User: The target is a DUF4259 domain-containing protein from Limnoglobus roseus.

Target sequence: MGSWGPEPWANDTASDWYDDLFEQTGFARRVEEAMRLDVSGDEETVRAAAYLVVVLARGTVWPGDRRAVLELAASKLQEMLDREDELDLPDHHLDRVREELQVLRDRLAGGRG

Starting binder: MSIREAIEALRELMEAMMEELFEELNLSPEERERERRAVERLFRKIARELEEEEAERRRRRRR

In silico complex, binder last:
Amino acid sequence: MGSWGPEPWANDTASDWYDDLFEQTGFARRVEEAMRLDVSGDEETVRAAAYLVVVLARGTVWPGDRRAVLELAASKLQEMLDREDELDLPDHHLDRVREELQVLRDRLAGGRG
Amino acid sequence: MSIREAIEALRELMEAMMEELFEELNLSPEERERERRAVERLFRKIARELEEEEAERRRRRRR
């Protein structure tokens, strides 16, 4: 049995339980579907879905191909930055998107986490 | 586990991990509330869809 932190989700037993939970609900798939929406029409939904990935795709909580979902979230946040003039987002919103994107990139660069 | 129990477990996990991330990123109270509101809106939509799909499956089995 492995544990990698003091949080209630940071151990193998909790991870197995969350795998079953996500499988039963299809929650990860539903978040990914929301994240794939067009940023020009649904930017708030896409942003919220990417943020759920930032929150939940840590350690072994997110089921399936965690690298793929992190890459998807990062690509959507980068798209918002690339299209900032079209989306007309306030500067402080863009600053938060940049911070969230950096979290995602750090996880992708750091390997498994 | 029932769909209602699963939805509540997801909510509890989301809230716990979100609060930890708020501390990690040192968000202001206003920023935290904005993020909570945005995420809750998406979560409520997903939760309603899950409950409706479960209810519809039960009706279809009875037909």

Advisor: Every structure and effect described here is a computational prediction, not a measurement.

User: What does L to Y at binder position 21 do?

Advisor: The predicted effect is strongly positive. In the first helix, leucine lies against the target's Y51 and V55; tyrosine keeps both and adds V54, although the binder's M17 loses its packing against target R58. The larger ring probably covers this hydrophobic patch more fully. This variant becomes the incumbent.

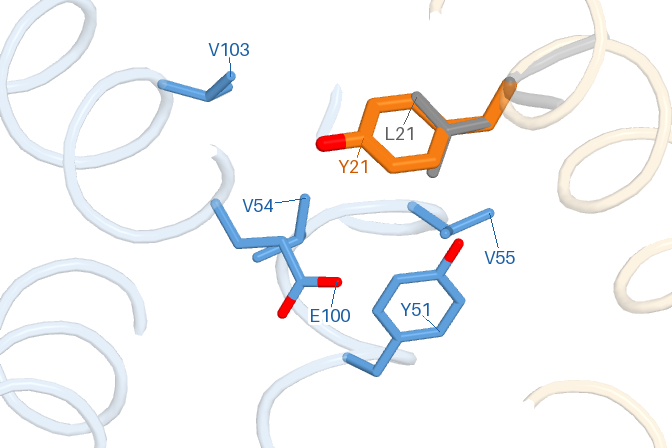
L to Y at position 21 near target Y51, V54 and V55, with the old side chain gray, the new one orange and target residues blue. Only one of the repeated predictions is pictured each time, with dashes for its possible hydrogen bonds; the discussion ignores those that don't recur across predictions.

User: And A to Q at position 9?

Advisor: The calculation heavily disfavors it. Both residues touch the target's L21, but the binder's E20 loses its salt bridge to target R58. A long polar side chain may fit poorly where alanine sits, shifting the first helix.

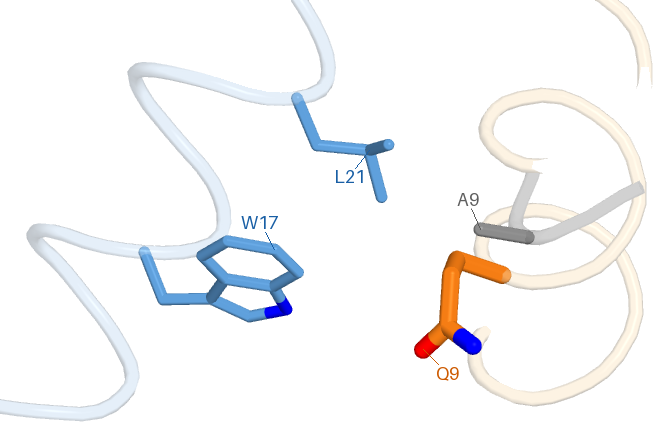
A to Q at position 9, with target W17 and L21.

User: How about A to F at position 6 with E to Y at position 31?

Advisor: The pair is predicted to be very damaging. In the incumbent, A6 only grazes target L21 and T25, and E31 grazes target R96. With both aromatic rings, the binder cannot be placed reliably, so neither swap can be singled out.

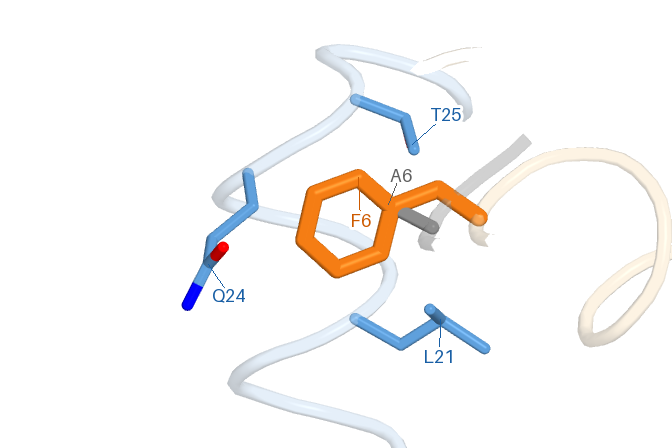
A to F at position 6, with target L21, Q24 and T25.

User: What about R to L at position 41, in the second helix?

Advisor: It is predicted to be tolerated, with no real change. Arginine forms a salt bridge with target E44, while leucine finds no lasting partner, so that bridge seems dispensable. The incumbent keeps R41.

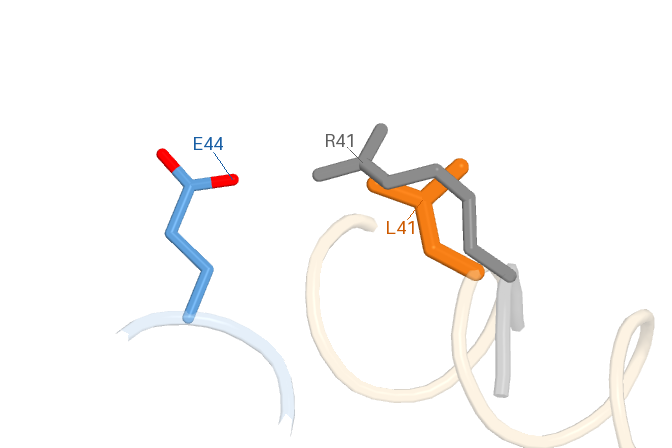
R to L at position 41, with target E44.

User: Suppose L to A at position 42 comes with I to L at position 46.

Advisor: Together they are predicted to impair binding severely. Position 42 trades the target's A48 and A49 for A48 and L52, while position 46 still meets F27 and R30. Contacts elsewhere rearrange, with the binder's M18 leaving target Y51 and its Y21 reaching V103. Altered side-chain shapes may reseat the helices, but the swaps' effects cannot be separated.

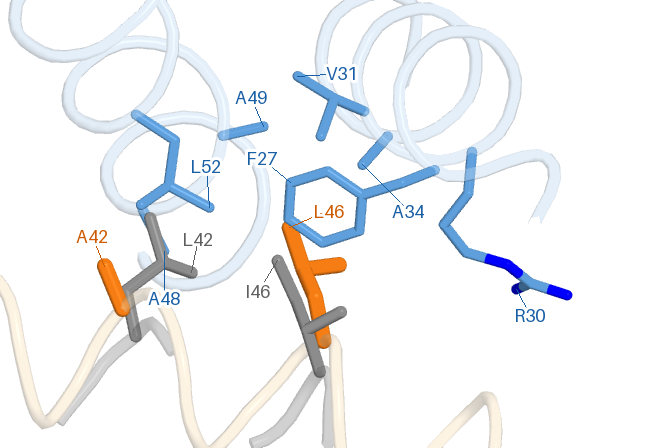
L to A at position 42 and I to L at position 46 near target F27, R30, A48 and L52, with the old binder laid onto the new pose.

User: What follows from M to W at position 1 plus L to D at position 50?

Advisor: The predicted effect is sharply negative. M1 rests on target W17 and makes a backbone hydrogen bond to Q24, while L50 lies against target T25 and R30. The variant has no dependable modelled arrangement. Either the added bulk or a charge replacing a hydrophobic contact could be responsible.

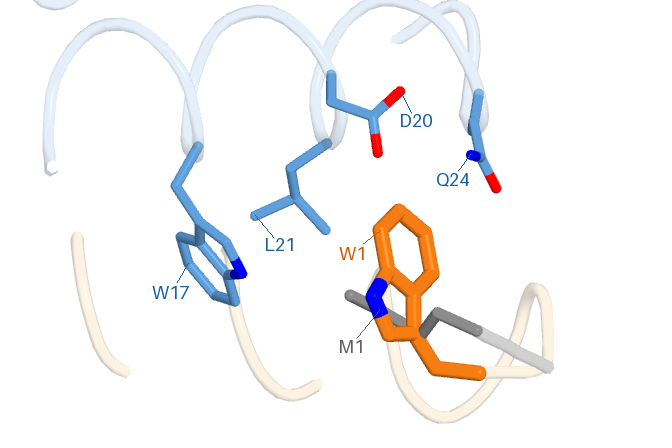
M to W at position 1, with target W17 and Q24.

User: And E to H at position 53?

Advisor: This swap is strongly disfavored by the calculation. E53 forms a salt bridge with target R30, and with histidine the binder's placement becomes uncertain. Histidine cannot supply the negative charge, which suggests that this pairing helps anchor the second helix.

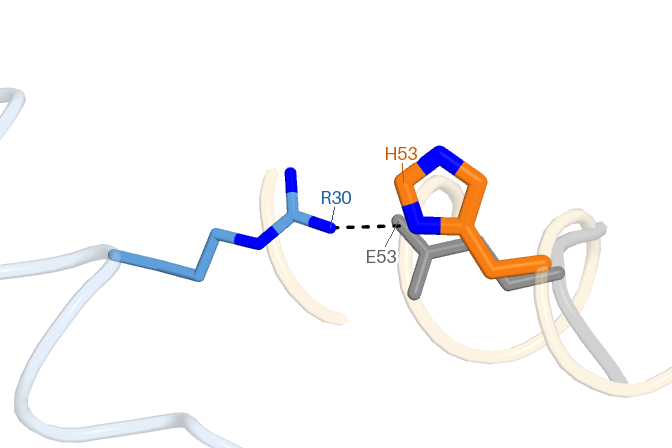
E to H at position 53, with target R30.

User: How does L to W at position 13 fare with I to E at position 46?

Advisor: The predicted damage is large. L13 nestles among the target's aromatic W9, Y18 and F22, and I46 meets target F27 and R30. No trustworthy complex emerges with both swaps. Tryptophan may crowd the aromatic cluster, or glutamate may be poorly accommodated beside F27.

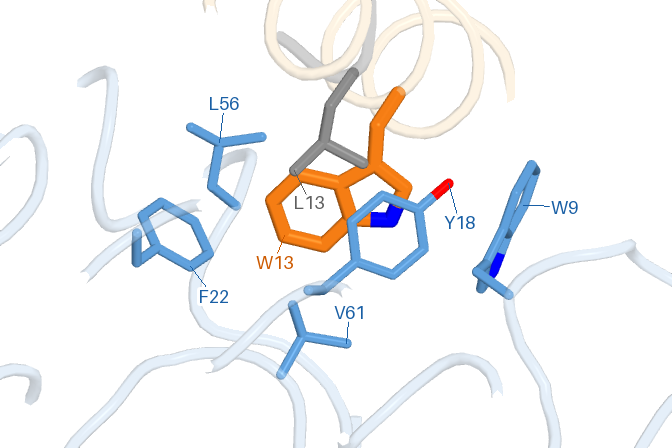
L to W at position 13, with target W9, Y18 and F22.

User: What about E to R at position 31?

Advisor: It is predicted to impair binding. Glutamate only brushes target R96; arginine presses against it, bringing positive charges together, though it also bridges to target E99. The binder's E35 loses its salt bridge to target R47, and its V39 leaves L52. Repulsion and these losses plausibly outweigh the new bridge.

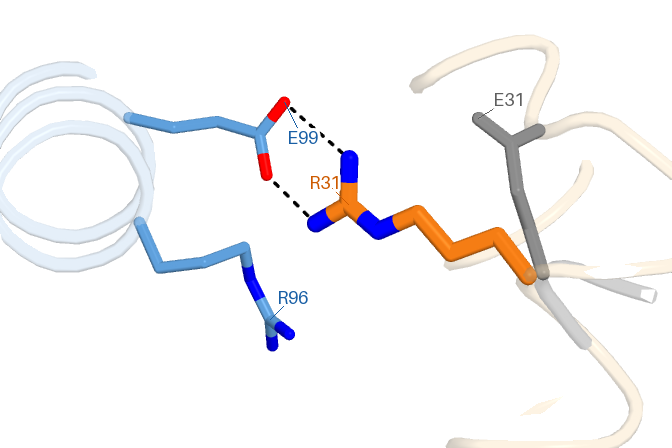
E to R at position 31 near target R96 and E99, with the old binder laid onto the new pose.

User: And E to D at position 20 with R to K at position 34?

Advisor: The predicted effect is neutral. The shorter aspartate keeps the salt bridge to target R58, giving up contact with W9 and with the like-charged E7. Lysine loses arginine's marginal touch on target H92. Both swaps preserve charge, which may explain the tolerance. The incumbent stands.

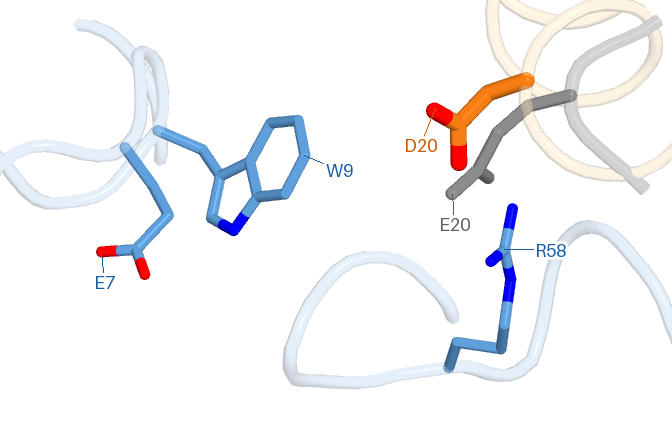
E to D at position 20, with target E7, W9 and R58.

User: What does E to I at position 49 do?

Advisor: The calculation disfavors it by a wide margin. Glutamate's salt bridge to target R30 gives way to a glancing contact. The binder's M18, E20 and V39 also lose their contacts with target Y51, R58 and L52, respectively. As with position 53, an acid facing R30 appears to steady the wider interface.

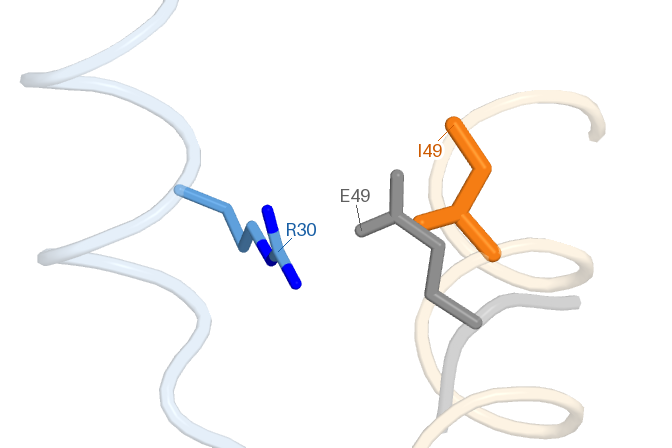
E to I at position 49, with target R30.

User: How about L to T at position 27, in the loop between the helices?

Advisor: The swap is predicted to be tolerated, without a gain, so it is not carried forward. Leucine leans on target R96, whereas the smaller, polar threonine makes no persistent contact. That packing seems to contribute little.

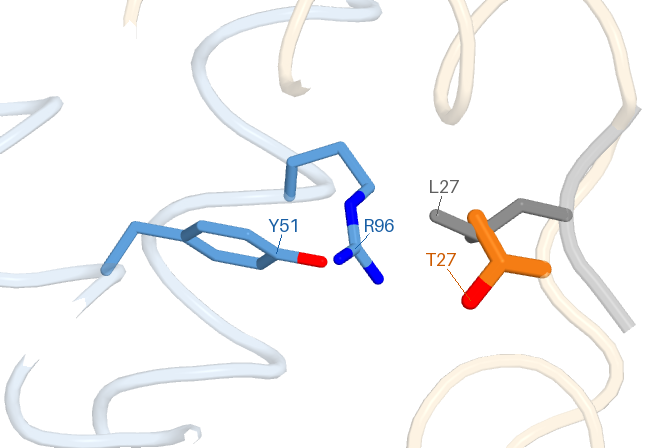
L to T at position 27, with target Y51 and R96.

User: And V to M at position 39?

Advisor: The predicted effect is markedly negative. Methionine keeps valine's partners, target Y51 and L52, but its surroundings shift. Despite gains such as a hydrogen bond from the binder's E35 to Y51, its L13, M18 and E20 lose target W9, Y51 and R58, respectively. The longer side chain may push the first helix out of position.

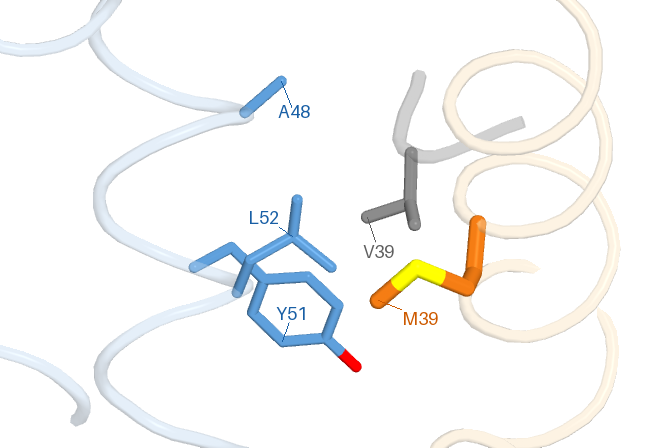
V to M at position 39, with target Y51 and L52.

User: What happens with F to V at position 43?

Advisor: Binding is predicted to be greatly impaired. Phenylalanine lies against target F27, which valine seems too short to reach. The binder's M14 picks up target F27 and L56, but that apparently does not replace the aromatic contact.

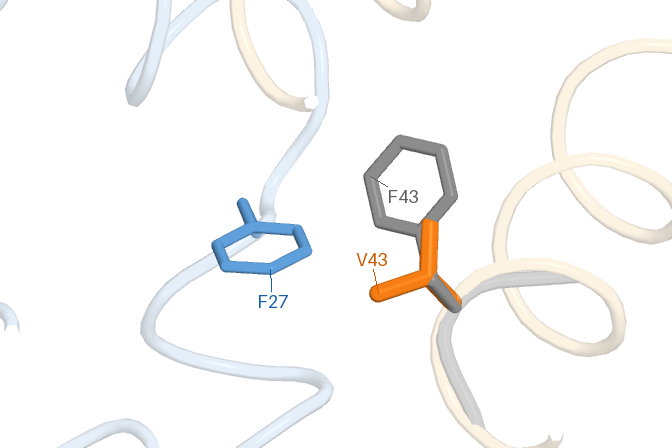
F to V at position 43, with target F27.

User: What about M to F at position 17 with V to L at position 39?

Advisor: The combination is predicted to be highly damaging. M17 touches target W9, V55 and L56, and V39 touches target Y51 and L52; with both enlarged, the binder has no reliable docking position. Crowding would fit the result for methionine at 39, but either swap could be responsible.

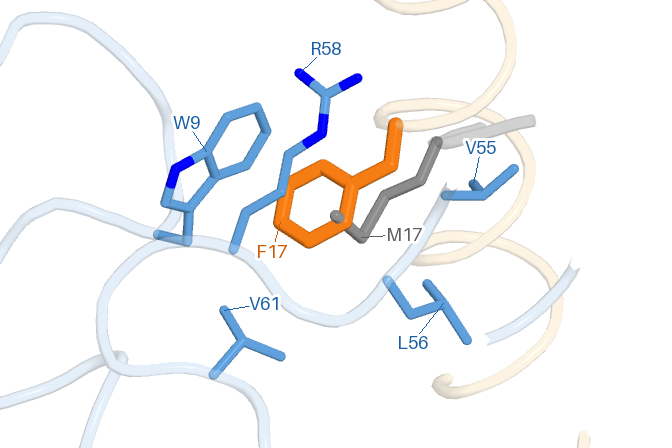
M to F at position 17, with target W9, V55 and L56.

User: And M to I at position 14?

Advisor: The calculation favors it. Methionine contacts only target L52, while isoleucine reaches F27 and L56 as well. Its branched, less flexible shape probably fits this hydrophobic hollow more snugly. The variant, carrying Y21 and I14, is now the incumbent.

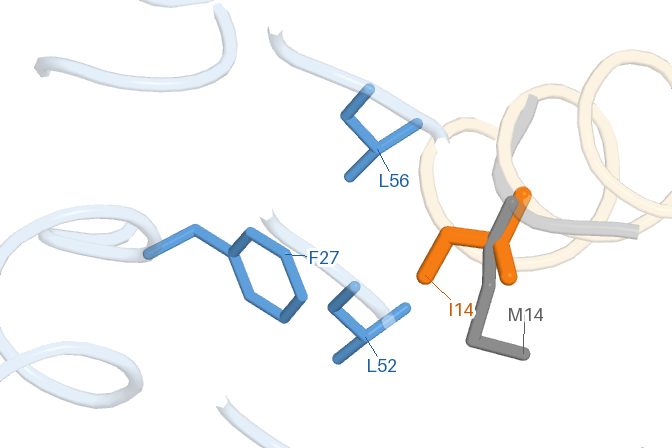
M to I at position 14, with target F27, L52 and L56.

User: What does I to V at position 46 do?

Advisor: Its predicted effect is strongly negative. Valine touches the same target residues, F27 and R30, so the contacts do not explain the drop. Losing a carbon may loosen the fit, and the variants with leucine or glutamate here, though they carry other swaps, also fare poorly.

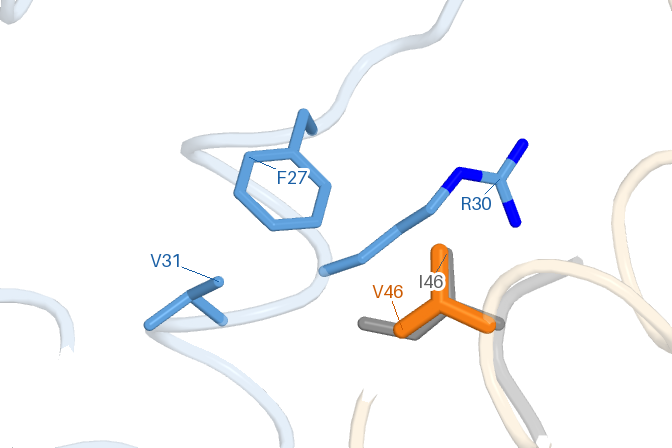
I to V at position 46, with target F27 and R30.

User: How about M to Q at position 17?

Advisor: It is predicted to be tolerated, with little change, and the incumbent stays. Methionine touches target W9, V55, L56 and V61 and makes a backbone hydrogen bond to R58; glutamine retains only L56. The binder's M18 gains target V55 while its I14 loses L56. A hydrophobic side chain seems optional here.

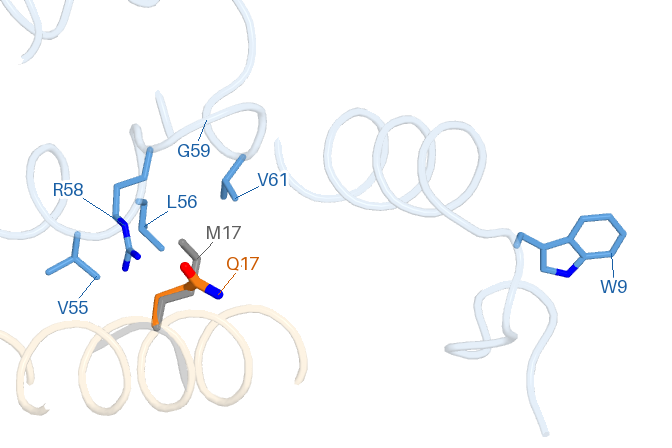
M to Q at position 17, with target W9, V55, L56, R58 and V61.

User: And M to Q at position 17 together with L to A at position 27?

Advisor: This pair is predicted to be advantageous, and it becomes the incumbent. Glutamine again keeps target L56 and now hydrogen bonds to R58. Alanine gives up the packing against target R96, which forms a salt bridge with the binder's E31, perhaps because there is more room. The binder's M18 gains V55, while its L13 and I14 lose L56 and its F22 loses Y51. Glutamine alone is neutral, so the benefit may come from alanine or from the combination.

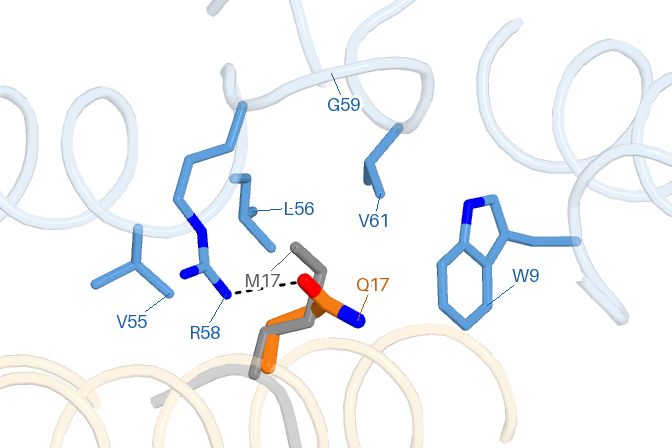
M to Q at position 17 in the paired variant, with target L56 and R58.

User: Which design is best overall?

Advisor: That last variant, with I14, Q17, Y21 and A27. It is predicted to bind far better than the starting design, and its interface is modelled with confidence.

Final binder: MSIREAIEALRELIEAQMEEYFEELNASPEERERERRAVERLFRKIARELEEEEAERRRRRRR

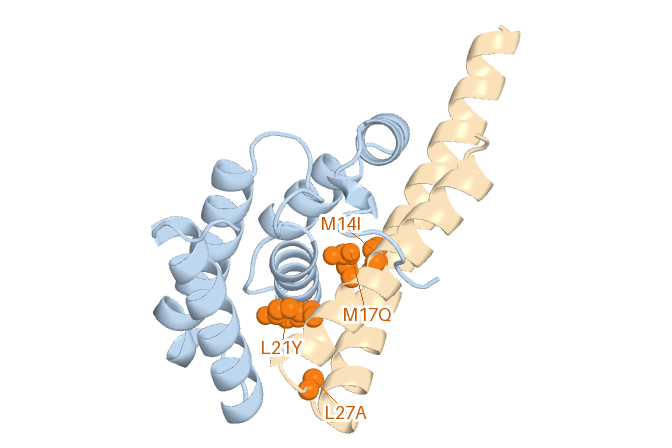
The final complex, with the target pale blue, the binder pale orange and the side chains that differ from the start as orange spheres.

User: What does this target want from a binder?

Advisor: The predictions favor closely fitted hydrophobic side chains along both helices. That means tyrosine at binder position 21 over target Y51, V54 and V55, isoleucine at 14 between F27 and L52, and phenylalanine at 43 and isoleucine at 46 against F27. Compact residues suit positions 9 and 39. Leucines at 10, 13, 42 and 50 complete the modelled surface, though none is tested alone.

Around that surface, the predictions favor acids facing the target's arginines, most clearly glutamates at 49 and 53 for R30. In the final model, the binder's E20 and E24 also pair with R58, and its E31 and E35 with R96. Positions 17, 27 and 41 are more forgiving, with glutamine at 17 and alanine at 27 favored together.

The calculations argue against lengthening the side chains at 9 or 39, shrinking those at 43 or 46, removing either acid beside R30, and placing a positive charge at 31 next to R96.